Mutating a minibinder against a Chloroflexota polyketide cyclase

The starting design is a helical minibinder of 83 residues, modelled with its second and third helices, and the loop between them, lying against a polyketide cyclase from Chloroflexota.

Starting binder: SVDENEKALVNLFNPYMEGVSPEAKKIIIKFALEKEEELVEVAADHPDNPEKYVKLFLKIVDEIDALLEKYGGKKSPLGKIVR

Target: MPQAQASIVIARDPDRIFAITNDIARWPELFKEYRGARVLSFERDGRFARIEFELTNEEGETWQSWRILDYAKREAIAQRGNPKFPFFYMHLTWTYQPVDGGVLMTWIQDFEMDPKAPVSNEQVLKRMTNHMQSNQEHFKAILEAMPETAL

Computed backbone of the complex, before any changes:
């Protein structure tokens, strides 16, 4: 079962990093590829929250997604919705483990490529892992440079 | 590997390359190999963006169909995968 995983230590408070990296409206500040991000609903029932949201790419196209937060475990899960092609499925898990000096942020992407897609699991896995690592370095640089009052 | 990828592309396109010369088949398959790398990049770099892959895929299919028609082949049904 193909799984891409990358981890990085961010030298900041774990609860603040969990909160800011899951603050969907701020994703255009954290991801280069999003021109916009809009929260459609936020429903929290103590330990868990469900977020429905809309992302806009640099070409102005939009799609909806969802995310579930677990505030006790400091975890987030999401899945790619339709259209899923070229993926047969894509499940995302973000975890946040307190460590000496900050938080270990781990991104886990479980996927399989659609059998009809002209790309293989192995081709995508290799590149995806490197791309996740590059994005995590970008997150770290931004989040560690922010003043404490902006977290 | 490159050899395994090339073999898969030959098998995929052979039904649409009947009547295409061996030299033209090499041109078509080389083009397809180069474009497959672009598809891998978009799938891996933008896994949550549903439109980016599909648009690139359809553009590449159009380009391959043009090569197939130029060299005496048939249009492929590949564009229908995303319909």
């Amino acid at each position: 079962m193909p799984q891409a995983q990358a981890s990085i230590v961010i030298a900041r408070d774990p609860d603040r990093i969990f909160a800011i990296t899951n603050d969907i409206a701020r994703w255009p500040e954290l991801f280069k590829e999003y021109r916009g991000a809009r929260v459609l609903s936020f429903e929290r029932d103590g330990r868990f929250a469900r977020i429905e949201f809309e992302l806009t790419n640099e070409e102005g196209e939009t799609w909806q997604s969802w995310r579930i937060l677990d505030y006790a475990k400091r975890e987030a899960i999401a899945q790619r919705g339709n259209p899923k092609f070229p993926f047969f499925y894509m499940h995302l898990t973000w975890t946040y483990q307190p460590v000496d000096g900050g938080v270990l942020m781990t991104w886990i992407q479980d996927f399989e490529m659609d059998p009809k897609a002209p790309v293989s699991n192995e081709q995508v896995l290799k590149r995806m892992t490197n791309h996740m690592q590059s994005n995590q370095e970008h997150f770290k640089a931004i989040l560690e440079a922010m003043p404490e009052t902006a977290l | 590997s490159v050899d395994e990828n090339e073999k898969a592309l030959v098998n995929l396109f052979n039904p649409y390359m009947e009547g295409v010369s061996p030299e033209a088949k090499k041109i078509i398959i080389k083009f397809a190999l180069e474009k497959e790398e672009e598809l891998v990049e978009v799938a891996a770099d933008h896994p949550d963006n549903p439109e980016k892959y599909v648009k690139l895929f359809l553009k590449i299919v159009d380009e391959i169909d043009a090569l197939l028609e130029k060299y005496g082949g048939k249009k492929s049904p590949l564009g229908k995968i995303v319909r």

On binder helix 2, Val40, Glu41, Ala44 and Asp45 follow the target helix that carries Gln123, Val124, Arg127, Met128 and His131. The binder loop from His46 to Pro50 reaches target Tyr34, Trp63, Arg80 and Phe87. On helix 3, Lys52 and Lys55 pair with target Glu59 and Glu61, while Tyr53 and Phe57 cover target Phe85, Pro86 and Pro118.

All structures and effects here are computed rather than measured, with each effect obtained by comparing how favorably predicted interfaces are rated. Every mutation is in the binder, and each variant is built on and compared with the reference, the best design so far.

Q: What happens with Glu41 to Val and Ala43 to Lys, both in helix 2?

A: The variant ranks lower, and it cannot be placed reliably on the target. In the reference, Glu41 rests against target Arg127, and Ala43 faces a nonpolar patch that includes target Pro86, Phe87, Met113 and Val124. A long, charged lysine probably fits poorly there, although either mutation could be responsible.

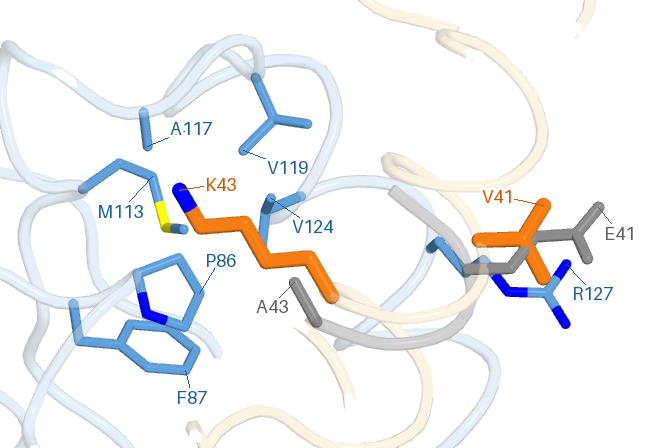
Ala43 to Lys and Glu41 to Val are overlaid on the reference pose, with old side chains gray, new ones orange, and target residues including Met113, Val124 and Arg127 blue. The close-ups each come from a single predicted structure, whose polar contacts are dashed; a bond that most other predictions lack is treated as absent in the text.

Q: How do Glu36 to Asp and Ala43 to Tyr fare on the same helix?

A: Together they are expected to hurt. Glu36 only grazes target Pro118, Val119 and Gln123, and the variant's position is too uncertain to assign new contacts. Tyrosine may be too large for the space around the Ala43 methyl group, but its effect is not separated from that of the shorter acid.

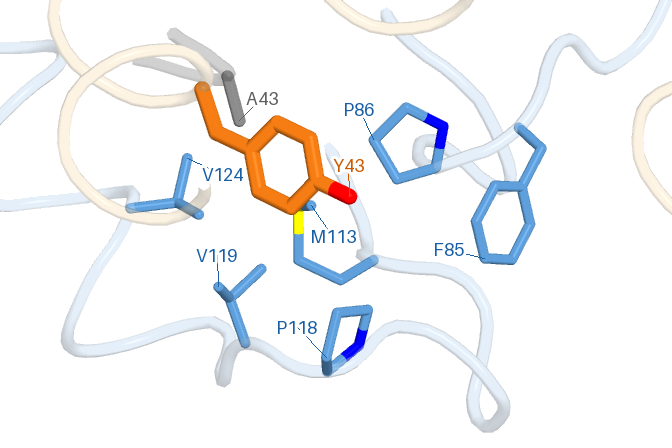
Ala43 to Tyr is shown near target Pro86, Met113 and Val124.

Q: What does Tyr53 to Ile do on its own in helix 3?

A: Predicted affinity decreases. The tyrosine lies against target Phe85 and Pro86, whereas isoleucine yields no dependable model of the complex. Flat aromatic rings pair well with phenylalanine and proline, and a branched aliphatic chain probably cannot supply the same surface.

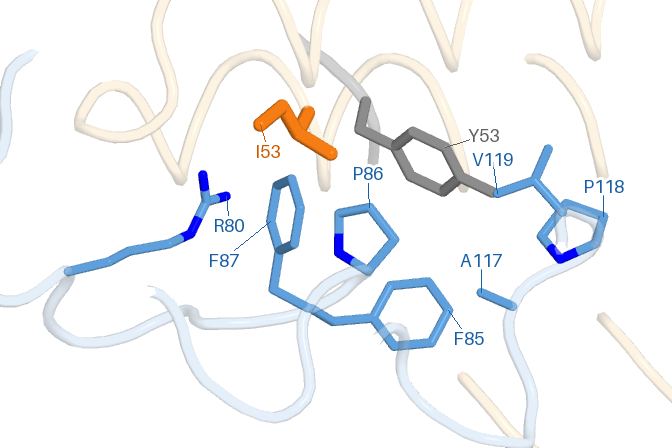
Tyr53 to Ile appears beside target Phe85, Pro86 and Pro118.

Q: What follows from Leu39 to Asp and Glu41 to Asp in helix 2, with Asp48 to Asn in the loop?

A: This combination ranks worse, and its placement is unresolved. In the reference, Leu39 brushes target Pro118 and Val119, Glu41 meets target Arg127, and Asp48 hydrogen bonds to target Tyr34 and Trp63. A new charge beside the nonpolar proline and valine is one plausible cost among the three changes.

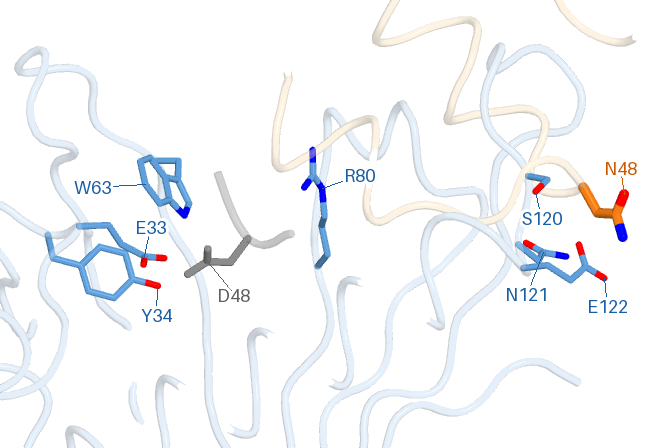
Asp48 to Asn is overlaid on the reference pose near target Glu33, Tyr34 and Trp63.

Q: What is the effect of Pro47 to Ala in the loop?

A: The variant is predicted to bind far more tightly and becomes the reference. Alanine keeps both of proline's interactions, a backbone hydrogen bond to target Arg80 and contact with target Phe87. Nearby, the backbone of binder Asn49 gains a hydrogen bond to Arg80, and binder Glu51 no longer sits against the like-charged target Glu61. Removing proline's rigid ring may let the loop settle more comfortably.

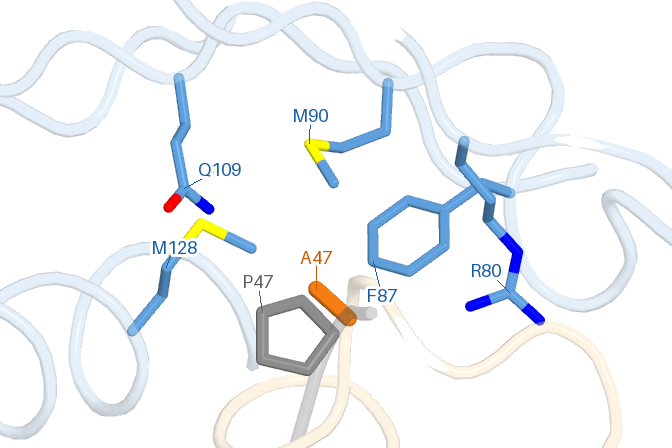
Pro47 to Ala is shown with target Arg80, Phe87 and Met90.

Q: How does Ala44 to Gly in helix 2 fare together with Ala47 to Pro?

A: It ranks far lower. Ala44 leans on target Arg127 and Met128, which glycine only skims. Proline adds contacts with target Met90 and Met128, yet the bond from binder Asn49 to target Arg80 disappears. Given the preceding result, proline is the likelier cause, despite touching more of the target.

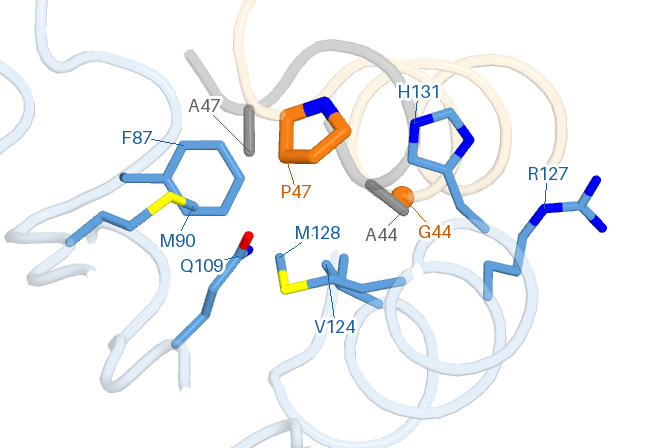
Ala47 to Pro and Ala44 to Gly appear near target Phe87, Met90, Arg127 and Met128.

Q: What comes of Ala43 to Gln, with Glu51 to Ser in helix 3?

A: Predicted affinity decreases sharply, and no trustworthy bound arrangement emerges. Both original residues touch only lightly, Ala43 at its nonpolar patch and Glu51 at target Pro83. Lost contacts therefore explain little, and crowding by the larger, polar glutamine is a reasonable guess.

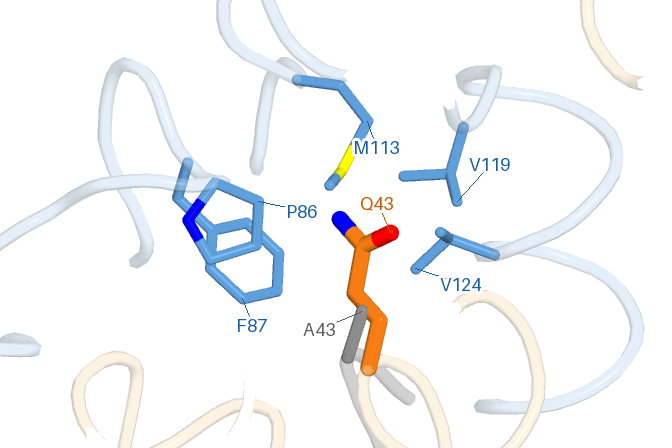
Ala43 to Gln is overlaid on the reference pose beside target Phe87, Met113 and Val124.

Q: What about Ala44 to Gly, Glu51 to Gln and Tyr53 to Phe together?

A: The variant ranks better, and all three mutations are carried forward. Neutral Gln51 hydrogen bonds to the backbone of target Thr62. Phe53 keeps the ring contacts with target Phe85 and Pro86 and adds target Pro118 and Val119, a nonpolar setting that may suit a ring without a hydroxyl. Gly44 again gives up close contact with the target helix, but binder Ala43 now rests on target Val124. The gain cannot be assigned to any one mutation.

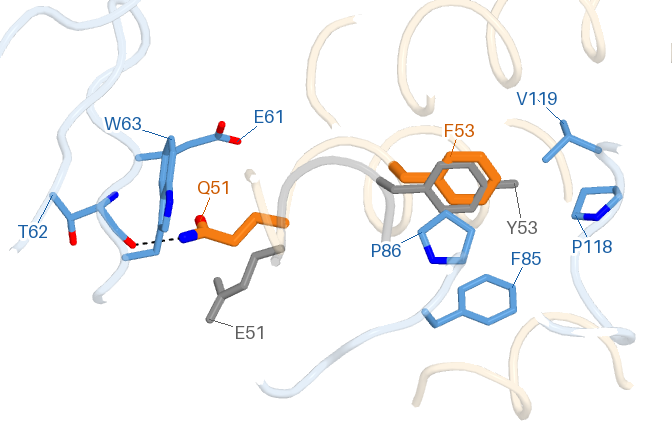
Tyr53 to Phe and Glu51 to Gln are shown with target Thr62, Phe85, Pro86 and Pro118.

Q: How does helix 2 respond to Glu36 to Thr and Gly44 to Val?

A: The pair is expected to hurt greatly. Threonine loses the hydrogen bond that Glu36 makes to target Gln123 in this reference. Valine presses on target Val124, Arg127, Met128 and His131, while binder Ala43 loses its hold on Val124 and binder Asp45 its backbone bond to His131. The branched side chain may wedge the two helices apart.

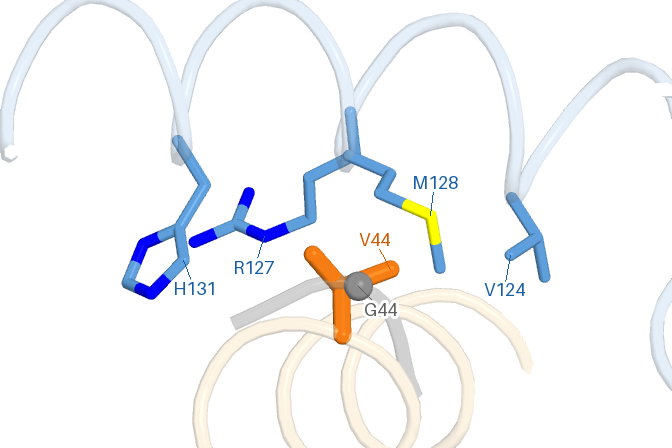
Gly44 to Val faces target Val124, Arg127, Met128 and His131.

Q: What does Ala43 to Lys do alone?

A: The variant is predicted to bind far more weakly. Alanine sits against target Val124, and with lysine the binder has no reliable placement. This isolates position 43 and supports the inference that its snug, nonpolar site cannot accept a long, charged side chain.

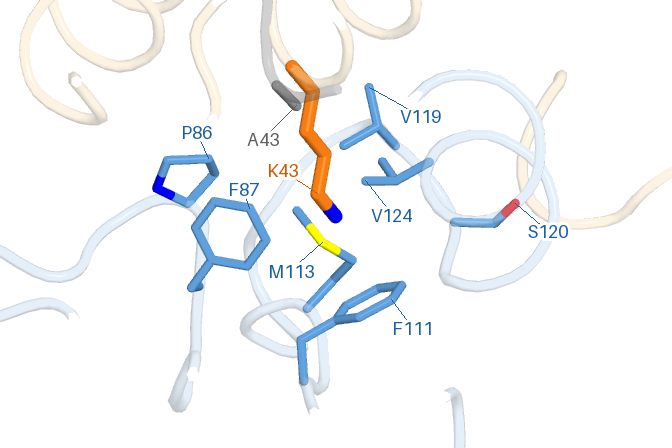
Ala43 to Lys is overlaid on the reference pose among target Phe87, Phe111, Met113 and Val124.

Q: What results from Ala8 to Val in helix 1 and Glu36 to Gln in helix 2?

A: Predicted affinity increases, making this the new reference. Ala8 has no consistent contact, but valine reaches target Pro118, Val119 and Ser120. Gln36 keeps the hydrogen bond to target Gln123 and adds one to the backbone of Pro118, which an amide can donate and a charged carboxylate cannot. Binder Leu12 and Leu39 also gain contacts on this target loop, although binder Phe53 loses its own there. Both mutations may contribute.

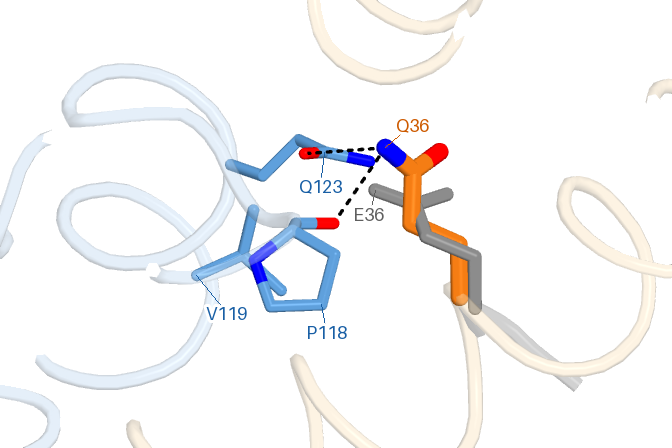
Glu36 to Gln appears beside target Pro118, Val119 and Gln123.

Q: Where do Asn5 to Asp in helix 1 and Ala47 to Pro leave the design?

A: It ranks far worse. Asn5 touches target Gln123, whereas aspartate lies on target Ser120, close to the negative charge of target Glu122. Proline keeps alanine's contacts, but binder Gln36 loses its bond to target Pro118. Charge repulsion and a stiffer loop could both play a part.

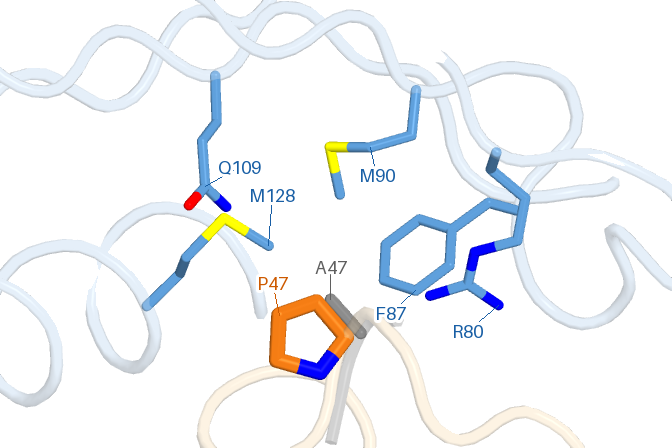
Ala47 to Pro is shown near target Arg80, Phe87 and Met128.

Q: What happens with Val8 to Trp, Asp48 to Leu and, in helix 4, Val82 to Leu?

A: Much weaker binding is predicted. Tryptophan shifts from valine's site toward target Lys116 and Ala117, and binder Leu9 and Leu12 lose contact with that loop. Leu48 trades hydrogen bonds to target Tyr34 and Trp63 for nonpolar contact with target Met90 and Leu92. Leu82 loses valine's contact with target Phe85. Any of these losses could matter.

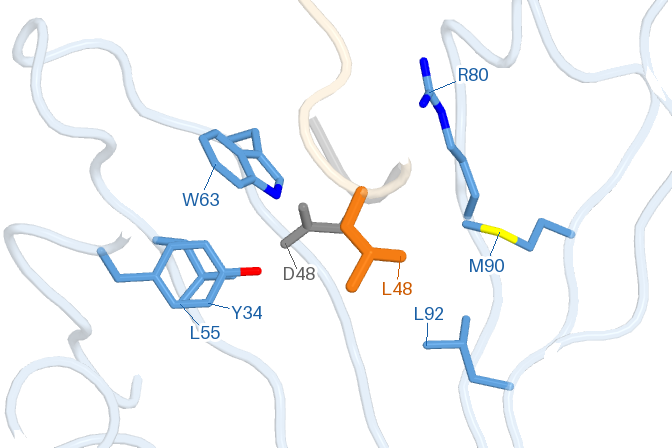
Asp48 to Leu appears among target Tyr34, Trp63, Met90 and Leu92.

Q: How do Ser1 to Asn at the amino terminus and Val40 to Leu in helix 2 compare with the reference?

A: The variant ranks lower. Position 1 loses its backbone hydrogen bond to target Glu122. Leucine keeps valine's contacts with target Val119, Gln123 and Arg127 and adds Val124, but binder Lys52 loses a salt bridge to target Glu61. Binder Glu37 gains one to Arg127, so the contacts offer no clear explanation.

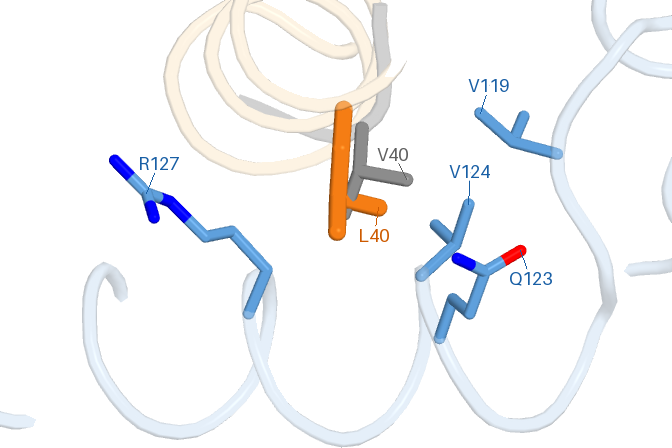
Val40 to Leu faces target Val119, Gln123, Val124 and Arg127.

Q: What is the effect of Gln36 to Phe with Gly44 to Ile?

A: Predicted affinity decreases steeply. Phenylalanine touches target Pro118 but cannot make glutamine's hydrogen bonds. Isoleucine pushes against target Val124, Arg127, Met128 and His131, which glycine only skims, and the binder shifts on the target. As with valine, bulk at position 44 may prevent a close approach, though position 36 changes in both variants.

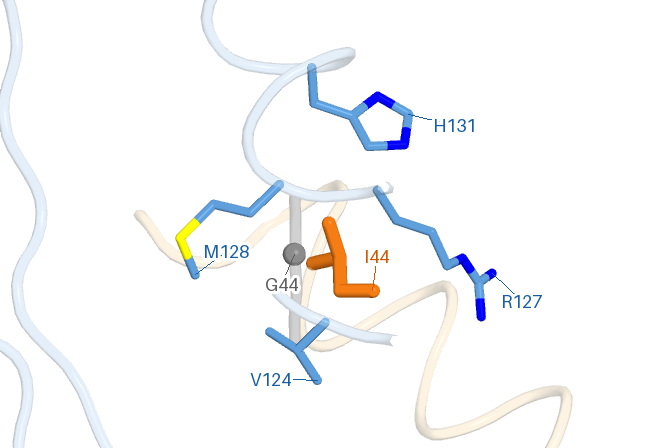
Gly44 to Ile is shown against target Val124, Arg127, Met128 and His131.

Q: What follows from Asp45 to Leu, Gln51 to Asn and Phe53 to His?

A: These mutations are expected to hurt substantially. Leu45 still touches target His131 but loses the backbone bond to it and the salt bridge to target Arg127. Asn51 preserves the bond to target Thr62. His53 hydrogen bonds to target Arg80 and stays on Pro86 while leaving Phe85. The lost charge pair and aromatic contact are plausible causes.

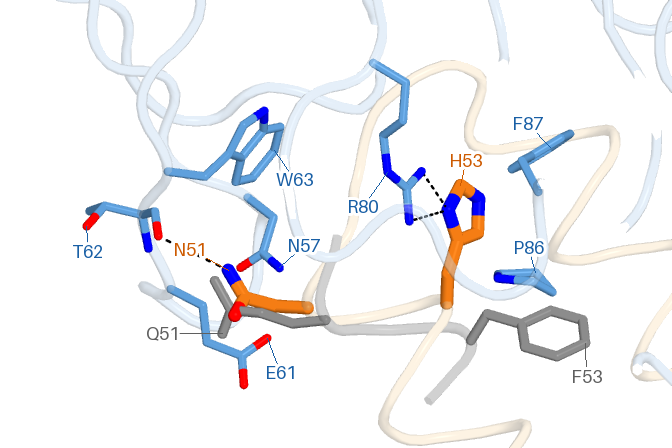
Gln51 to Asn and Phe53 to His appear with target Glu61, Thr62, Arg80 and Pro86.

Q: How do Val40 to Lys, Ala43 to Leu and Asp48 to Pro fare?

A: The variant ranks far worse, with a placement too uncertain to interpret. Lysine puts a positive charge where Val40 meets target Arg127, leucine adds bulk where Ala43 meets target Val124, and proline lacks the carboxylate with which Asp48 can bond to target Tyr34. Each is a possible liability.

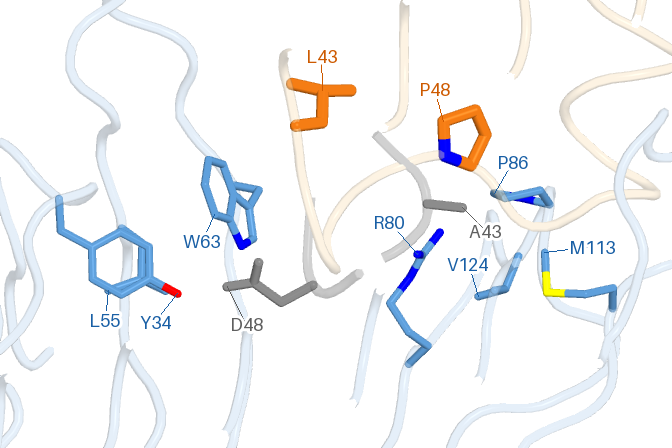
Asp48 to Pro and Ala43 to Leu are overlaid on the reference pose near target Tyr34, Trp63, Met113 and Val124.

The best design overall carries Ala8 to Val, Glu36 to Gln, Ala44 to Gly, Pro47 to Ala, Glu51 to Gln and Tyr53 to Phe. It ranks far higher than the starting design, and its interface is predicted with confidence.

Final binder: SVDENEKVLVNLFNPYMEGVSPEAKKIIIKFALEKQEELVEVAGDHADNPQKFVKLFLKIVDEIDALLEKYGGKKSPLGKIVR

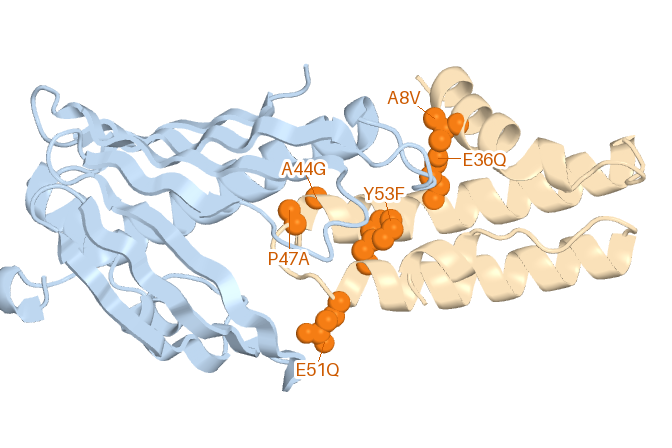
The whole final complex shows the target in pale blue and the binder in pale orange, with side chains that differ from the start as orange spheres.

Against this target, the predictions favor small residues where binder helix 2 and the following loop come closest. The clearest evidence, from single mutations, supports alanine over lysine at 43 and alanine over proline at 47, and every variant with a larger residue at 43 ranks lower. Glycine is accommodated at 44, while variants with valine or isoleucine there rank far lower. Position 53 appears to need an aromatic ring, phenylalanine or tyrosine, against target Phe85 and Pro86.

The other preferences come from combined mutations and are less certain. They point to modest nonpolar side chains at binder positions 8, 39 and 40 around target Pro118 and Val119, and to glutamines at 36 and 51 that bond to the target backbone. They also favor keeping binder Asp45 for target Arg127 and binder Asp48 for target Tyr34. They argue against charge beside the nonpolar patches, an acid near target Glu122, and bulky residues that add contact at the expense of existing hydrogen bonds.